# Edits to a minibinder against a DUF3786 domain-containing protein

Target, a DUF3786 domain-containing protein: MEGQNMKESIGEIIESAKELFKSKGWGRNPQEINKIGCSWFAMTIAYEIGDEATLQESSDVDGDDILTPHMWVIYKNKCYDAETPDGVDDYLELPIFKRMKKRDLKKFMEKRKKVSPKNNK

Starting binder: SEEKIKFYLKNVDFSDEESRKRNLARIAAEIKEMLKTESSKKVIRKVKRAMLKVLTKRLDGPDEEEIERIFGFVRDVLSVLYKLVEEKEEQ

Structure prediction before any mutation:
């Protein structure tokens, strides 16, 4: 199975998925999608991208449940979600995590030293 | 098989916690069976495809609370899928 087939960039795939989600009532904007529909969104865009895209969620990197529950796509060492069509290098740069209280984020970052920094599965 | 996963997805009563638990366990067992004979990449694709085909229809028409329950179930299936894949790859 081929990954991206030259048809659309990842940004275009994400924008199209956001429009589909809005039209179906699965989240009216990216923040709402990430609040209630991140799993369905991430799976939808990962499937469109193909086998090179994988999924990651908060519980994969957070044994102490400090992070906001979330799921996002990993593709070519970048993290993508409904709010992040251009990708970021570290999942902690995703807006949902940037909105966490600074104390909680600091606590997580101290514990992160023990976790392998894998971006793909 | 992918068809068994589709069958379980069609039969979940998302308003009933016991139905969700029961069908998640059935899907997990089927994923384990598929992983015995198929590559992890192929199994992952089949599970995603099954969810897309079945749940797109089930997401049409229900109220917002039911949609959120379906999204939660999708997360649970994906979590189990990748856990089982990881366990296989470690052997």
């Amino acid at each position: 199975m081929e990954g991206q087939n030259m048809k659309e960039s990842i940004g275009e795939i994400i924008e199209s998925a956001k429009e589909l989600f809005k039209s179906k009532g699965w989240g009216r904007n990216p923040q709402e999608i990430n609040k209630i529909g991140c799993s369905w969104f991430a799976m939808t865009i990962a499937y469109e991208i193909g086998d090179e895209a994988t999924l990651q969620e908060s519980s994969d990197v957070d044994g102490d449940d400090i992070l906001t529950p979330h799921m996002w796509v990993i593709y070519k060492n970048k993290c993508y979600d409904a709010e992040t069509p251009d990708g970021v290098d570290d999942y902690l740069e995703l807006p949902i995590f940037k909105r966490m209280k600074k104390r909680d984020l600091k606590k997580f970052m101290e514990k992160r030293k023990k976790v392998s920094p894998k971006n793909n599965k | 098989s992918e068809e068994k996963i589709k069958f379980y997805l069609k039969n979940v009563d998302f308003s009933d916690e016991e139905s969700r638990k029961r069908n998640l366990a059935r899907i997990a067992a089927e994923i384990k069976e598929m992983l015995k004979t198929e590559s992890s990449k192929k199994v992952i694709r089949k599970v995603k495809r099954a969810m897309l085909k079945v749940l797109t229809k089930r997401l049409d028409g229900p109220d917002e609370e039911e949609i959120e329950r379906i999204f939660g179930f999708v997360r649970d299936v994906l979590s189990v899928l990748y856990k089982l894949v990881e366990e296989k790859e470690e052997q």

All structures and effects on binding reported here were computed, not measured.

Mutant 1 carried Arg75→Gly. Arg75, on the binder's fourth helix, formed a salt bridge with target Glu57. The change was predicted to hurt binding severely, and no reliable bound structure emerged. Glycine removed the only salt bridge in this interface and also tends to destabilize helices, so either effect could have contributed.

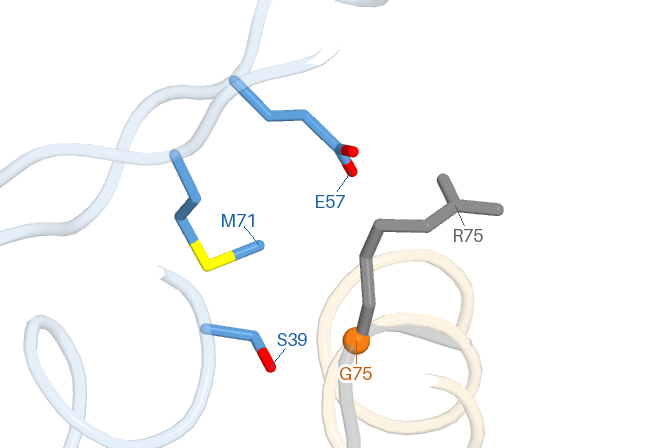
Arg75→Gly overlaid on the parent pose near target Ser39, Glu57 and Met71, with the old side chain gray, the new one orange and target residues blue. Only one of the repeated predictions is pictured each time, with dashes for its possible hydrogen bonds; the text goes by what most predictions agree on, which may be fewer bonds.

Mutant 2 carried Leu78→Glu. Leu78, a turn further along the same helix, rested against target Met43, Leu55 and Met71. Predictions put this mutant far behind the parent sequence, with no credible binding arrangement. The three target side chains form a nonpolar patch, where burying a carboxylate was probably costly.

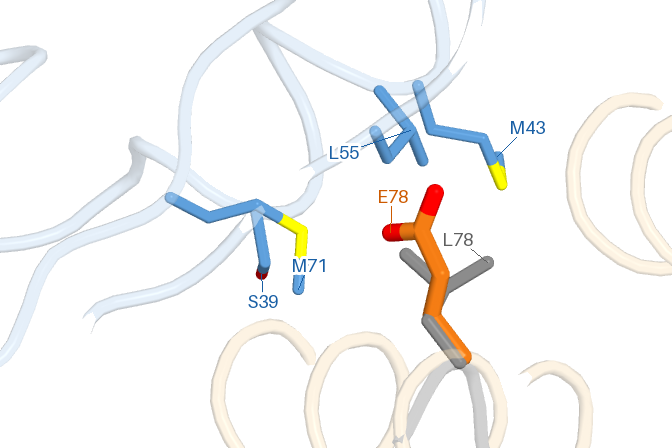
Leu78→Glu overlaid on the parent pose, with target Ser39, Met43, Leu55 and Met71.

Mutant 3 carried Arg75→Ser, replacing the binder's partner for target Glu57 with a small hydroxyl side chain. Predicted binding was sharply down against the parent sequence, and the binder could not be placed with confidence. Serine is short and uncharged, and this parent apparently had nothing to compensate for the lost ion pair.

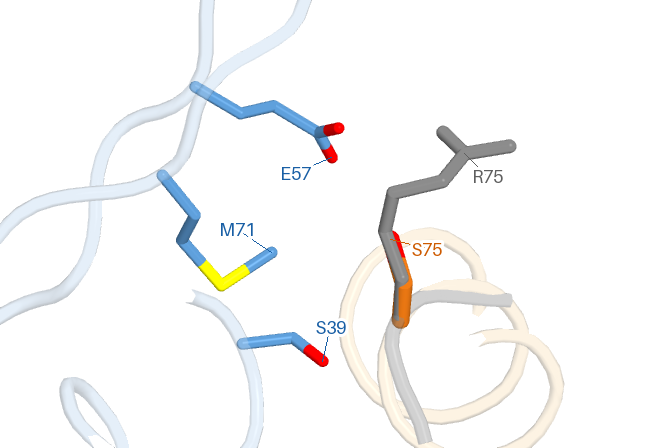
Arg75→Ser, with target Ser39, Glu57 and Met71.

Mutant 4 carried Arg58→Glu, a charge reversal on the binder's third helix at a residue with no stable target contact. The variant was expected to bind much less tightly than the parent sequence. Glu58 made no stable contact either, but binder Ile67 lost its packing on target Trp26, and binder Tyr82 separated from target Lys121. The contacts did not explain why this edit cost so much.

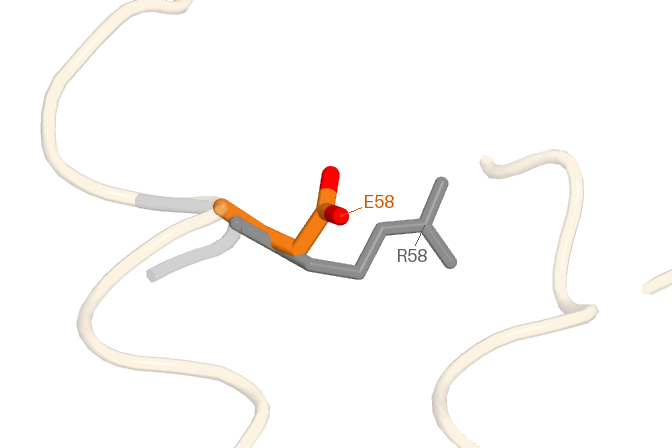
Arg58→Glu, with no target residue near enough to be drawn.

Mutant 5 carried Arg75→Gly/Tyr82→Ile. Arg75 paired with target Glu57, while Tyr82, later in the fourth helix, lay against target Leu55 and Lys121. The computed outcome was a large loss of binding, without a dependable model of the complex. The glycine edit had done this alone, so the result showed only that Ile82 did not rescue it.

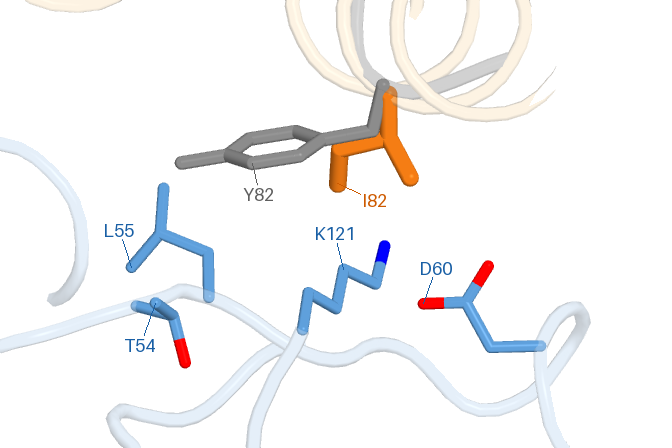
Tyr82→Ile overlaid on the parent pose, with target Thr54, Leu55, Asp60 and Lys121.

Mutant 6 carried Arg75→Asn, putting a neutral amide in place of the salt bridge to target Glu57. With this edit in the sequence, predicted affinity was far lower, and the binder's placement was again uncertain. Asparagine can donate hydrogen bonds but lacks arginine's reach and charge, suggesting that this parent needed a positive partner for Glu57.

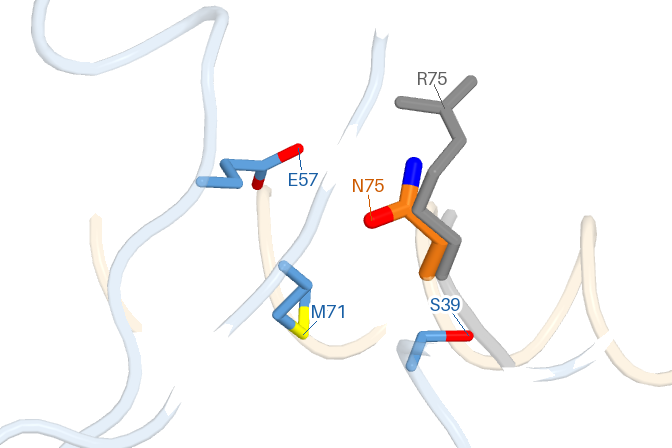
Arg75→Asn, with target Ser39, Glu57 and Met71.

Mutant 7 carried Ala28→Ser/Tyr82→Ile. Ala28, on the binder's second helix, had no lasting target contact, and Tyr82 touched target Leu55 and Lys121. The pair was predicted to hurt binding badly. Ser28 stayed out of the interface, and Ile82 kept only the Leu55 contact. Binder Asp60 gained a salt bridge with target Lys24, while binder Glu86 came close to the like charge of target Asp60. Losing the aromatic ring and adding repulsion may have outweighed the new bridge, although the two edits were not separated.

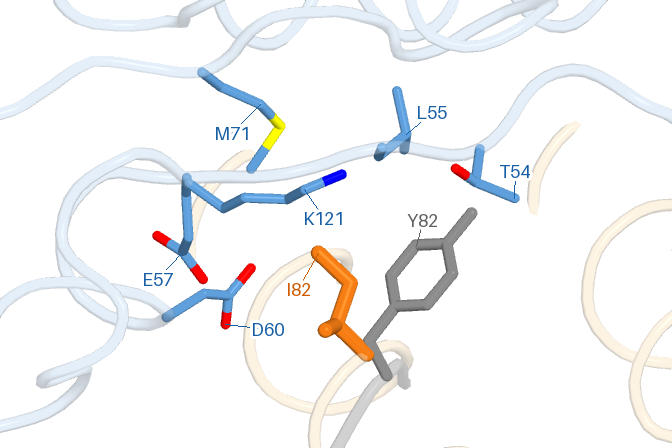
Tyr82→Ile, with target Thr54, Leu55, Glu57, Asp60, Met71 and Lys121.

Mutant 8 carried Arg49→Asn/Glu68→Leu. Arg49, on the third helix, leaned on target Tyr47, and Glu68, on the fourth, touched target Ile36. The mutant came out far behind the parent sequence in the predictions and yielded no trustworthy complex. Asparagine may have been too short to cover the tyrosine ring, or leucine may have disturbed the packing near Ile36; neither edit could be blamed individually.

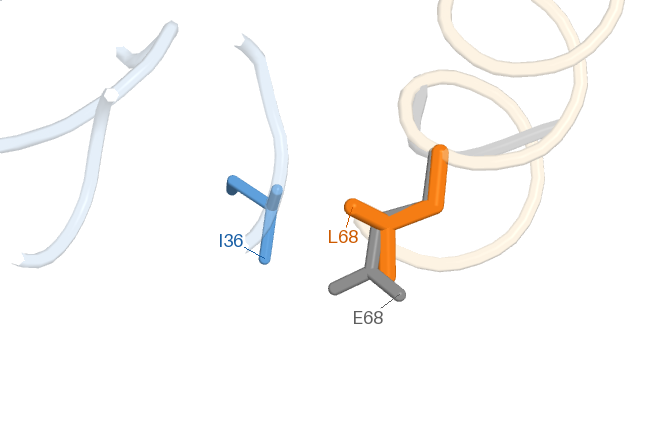
Glu68→Leu overlaid on the parent pose, with target Ile36.

Mutant 9 carried Leu59→Val. Leu59, on the third helix, nestled against target Trp26 and Trp40 and made a backbone hydrogen bond to Trp26. Computed binding was far down against the parent sequence, and no convincing pose was found. Valine is nonpolar too, but it is shorter and branches next to the backbone, which may have spoiled the local fit.

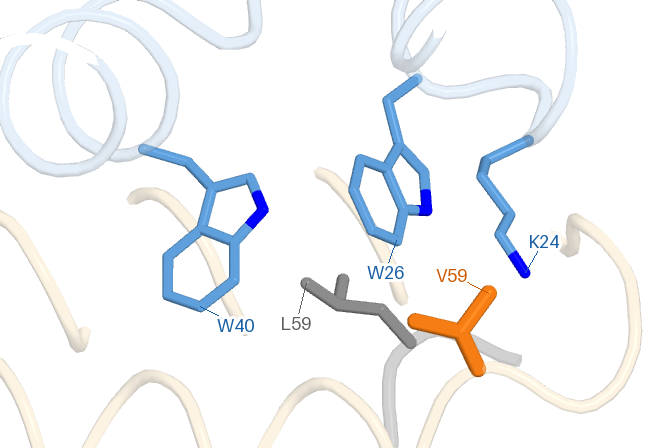
Leu59→Val overlaid on the parent pose, with target Lys24, Trp26 and Trp40.

Mutant 10 carried Leu78→Lys, at the binder position facing target Met43, Leu55 and Met71. This variant was expected to bind far more weakly than the parent sequence, and its bound structure remained unresolved. Both charges had now fared poorly here, implying that the patch called for a nonpolar side chain.

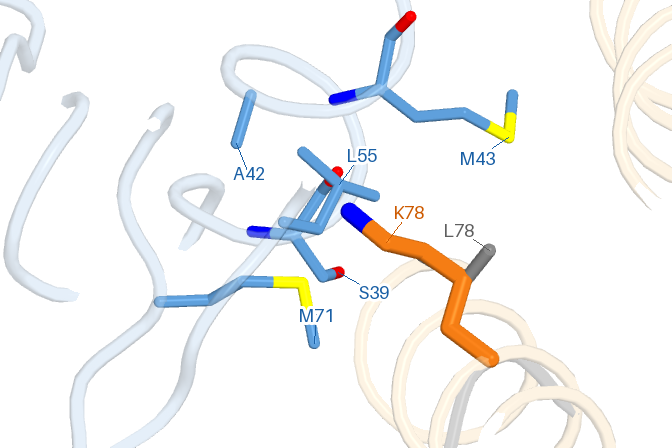
Leu78→Lys overlaid on the parent pose, with target Ser39, Ala42, Met43, Leu55 and Met71.

Mutant 11 carried Ser79→Arg. Ser79, one helical turn from binder Arg75, hydrogen-bonded to target Glu57. The predicted outcome was a gain in binding. Arg79 formed a salt bridge with Glu57, while binder Tyr82 lost contact with target Lys121. A second positive partner for the glutamate probably accounted for the gain. This mutant became the parent sequence.

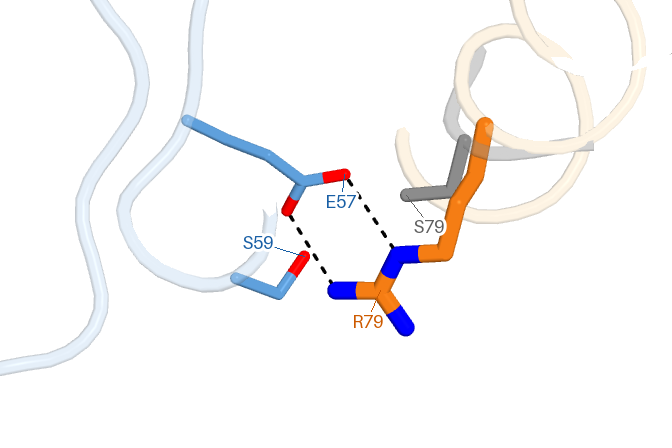
Ser79→Arg, with target Glu57 and Ser59.

Mutant 12 carried Lys48→Met/Ile67→Arg. Lys48, on the third helix, lay across target Met43 and Tyr47, and Ile67, on the fourth, touched target Trp26. Once both edits were in place, modelled affinity was higher. Met48 kept both contacts and also reached target Leu55, whereas Arg67 only grazed target Gly25 and Trp26. Binder Arg45 gained a hydrogen bond to the backbone of target Tyr47, and binder Asp60 bridged to target Lys24. Methionine plausibly suited the nonpolar surface better than lysine, but neither edit was tested alone. Both joined Arg79 in the new parent sequence.

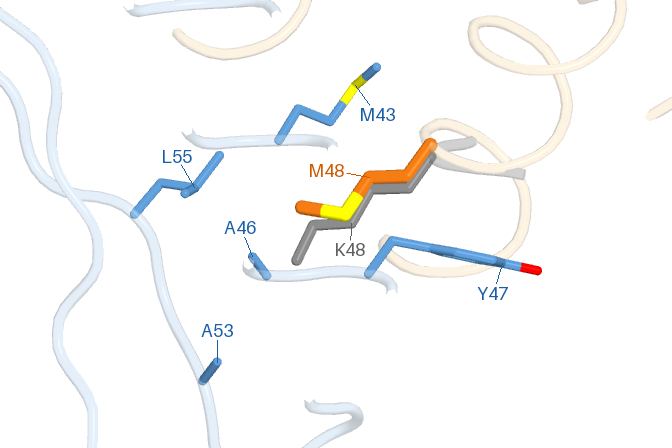
Lys48→Met, with target Met43, Ala46, Tyr47, Ala53 and Leu55.

Mutant 13 carried Arg45→Asn/Arg75→Thr. Arg45, on the third helix, packed against target Tyr47 and hydrogen-bonded to its backbone, and Arg75 paired with target Glu57. The change was predicted to be about neutral for binding, and it was not carried forward. Asn45 kept only the packing, Thr75 hydrogen-bonded to target Ser39, and binder Asp60 lost its bridge to target Lys24. Binder Arg79 added packing against Glu57. Its presence probably made Arg75 dispensable here, unlike in the starting design, though threonine's own hydrogen bond may have helped.

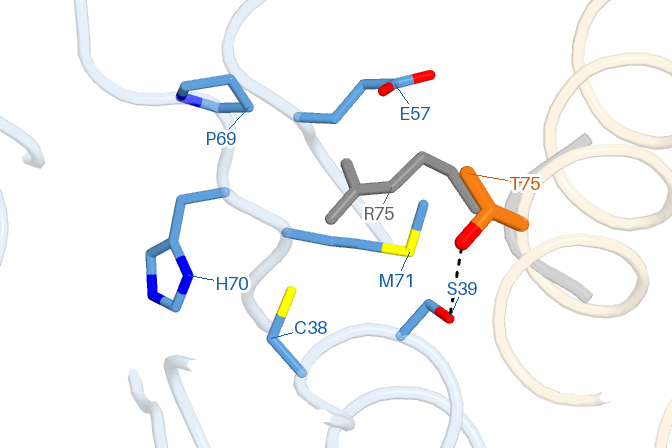
Arg75→Thr, with target Cys38, Ser39, Glu57, Pro69, His70 and Met71.

Mutant 14 carried Arg45→His alone, at the binder residue that both touched target Tyr47 and bonded to its backbone. It came out roughly level with the parent sequence in the predictions and was not kept. His45 still rested on Tyr47 without the hydrogen bond, suggesting that the bond contributed little.

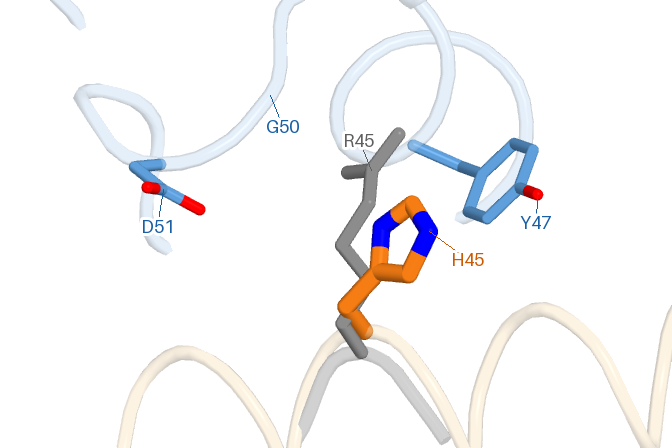
Arg45→His, with target Tyr47, Gly50 and Asp51.

Mutant 15 carried Arg45→Val/Leu59→Val. Arg45 engaged target Tyr47, while Leu59 contacted target Trp26 and Trp40 and made the backbone hydrogen bond to Trp26. Predicted binding was steeply down against the parent sequence. Val45 only brushed target Tyr47 and Asp51, and Val59 touched both tryptophans but lacked the hydrogen bond. Binder Asp60 gained packing on target Lys24 and Trp26, and binder Arg67 on Trp26, while binder Phe71 lost Trp26 and binder Val74 lost target Ser39. Val59 was the likelier cause, given its effect alone in mutant 9, but Val45 may have added to the loss.

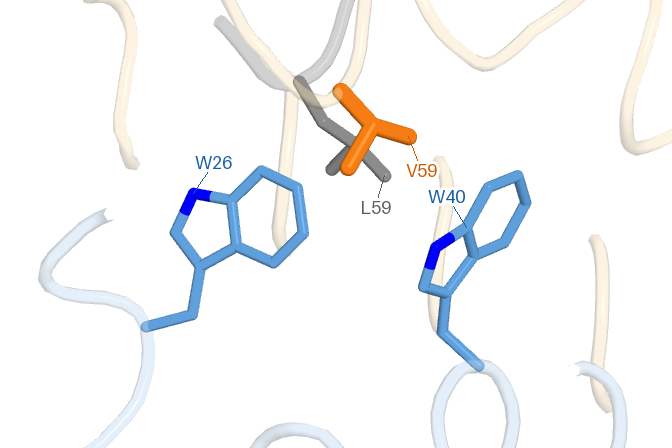
Leu59→Val, with target Trp26 and Trp40.

Mutant 16 carried Arg49→Lys, at a binder residue lying against target Tyr47. The variant was expected to bind about as well as the parent sequence, which was retained. Lys49 preserved the contact, presumably because either long side chain can lie along the ring.

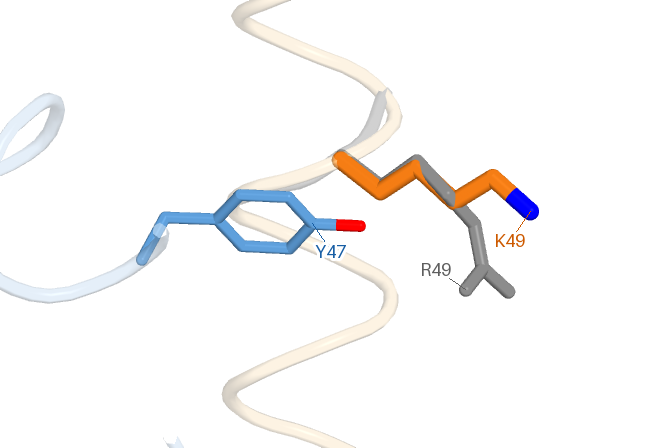
Arg49→Lys, with target Tyr47.

The best design overall was mutant 12, which differed from the start by Lys48→Met/Ile67→Arg/Ser79→Arg. It had a confidently modelled interface and was predicted to bind better than the starting binder.

Final binder: SEEKIKFYLKNVDFSDEESRKRNLARIAAEIKEMLKTESSKKVIRKVMRAMLKVLTKRLDGPDEEERERIFGFVRDVLRVLYKLVEEKEEQ

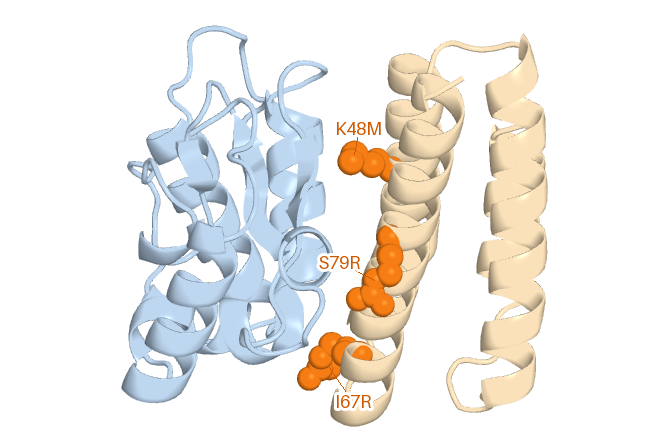
The final complex, with the target pale blue, the binder pale orange and the side chains that differ from the start as orange spheres.

The predictions favored a binder whose third and fourth helices covered the target's nonpolar surface. Binder Leu78 suited target Met43, Leu55 and Met71, and Met48 extended that cover to target Tyr47, though it was tested only alongside Arg67. Binder Leu59 suited target Trp26 and Trp40. Binder Met51, Leu52, Leu55, Phe71 and Val74 supplied further packing around target Trp40 and Met43 but were never varied.

Target Glu57 favored a long, positive partner at binder position 75 or 79, and the best design had arginine at both. Near target Tyr47, binder position 45 accepted histidine, or asparagine in a double mutant, and position 49 accepted lysine. On the binder, the predictions argued against either charge at 78, valine at 59, glutamate at 58, and removing Arg75 without another partner for Glu57. They also favored keeping Tyr82 against target Leu55, although that evidence came only from double mutants.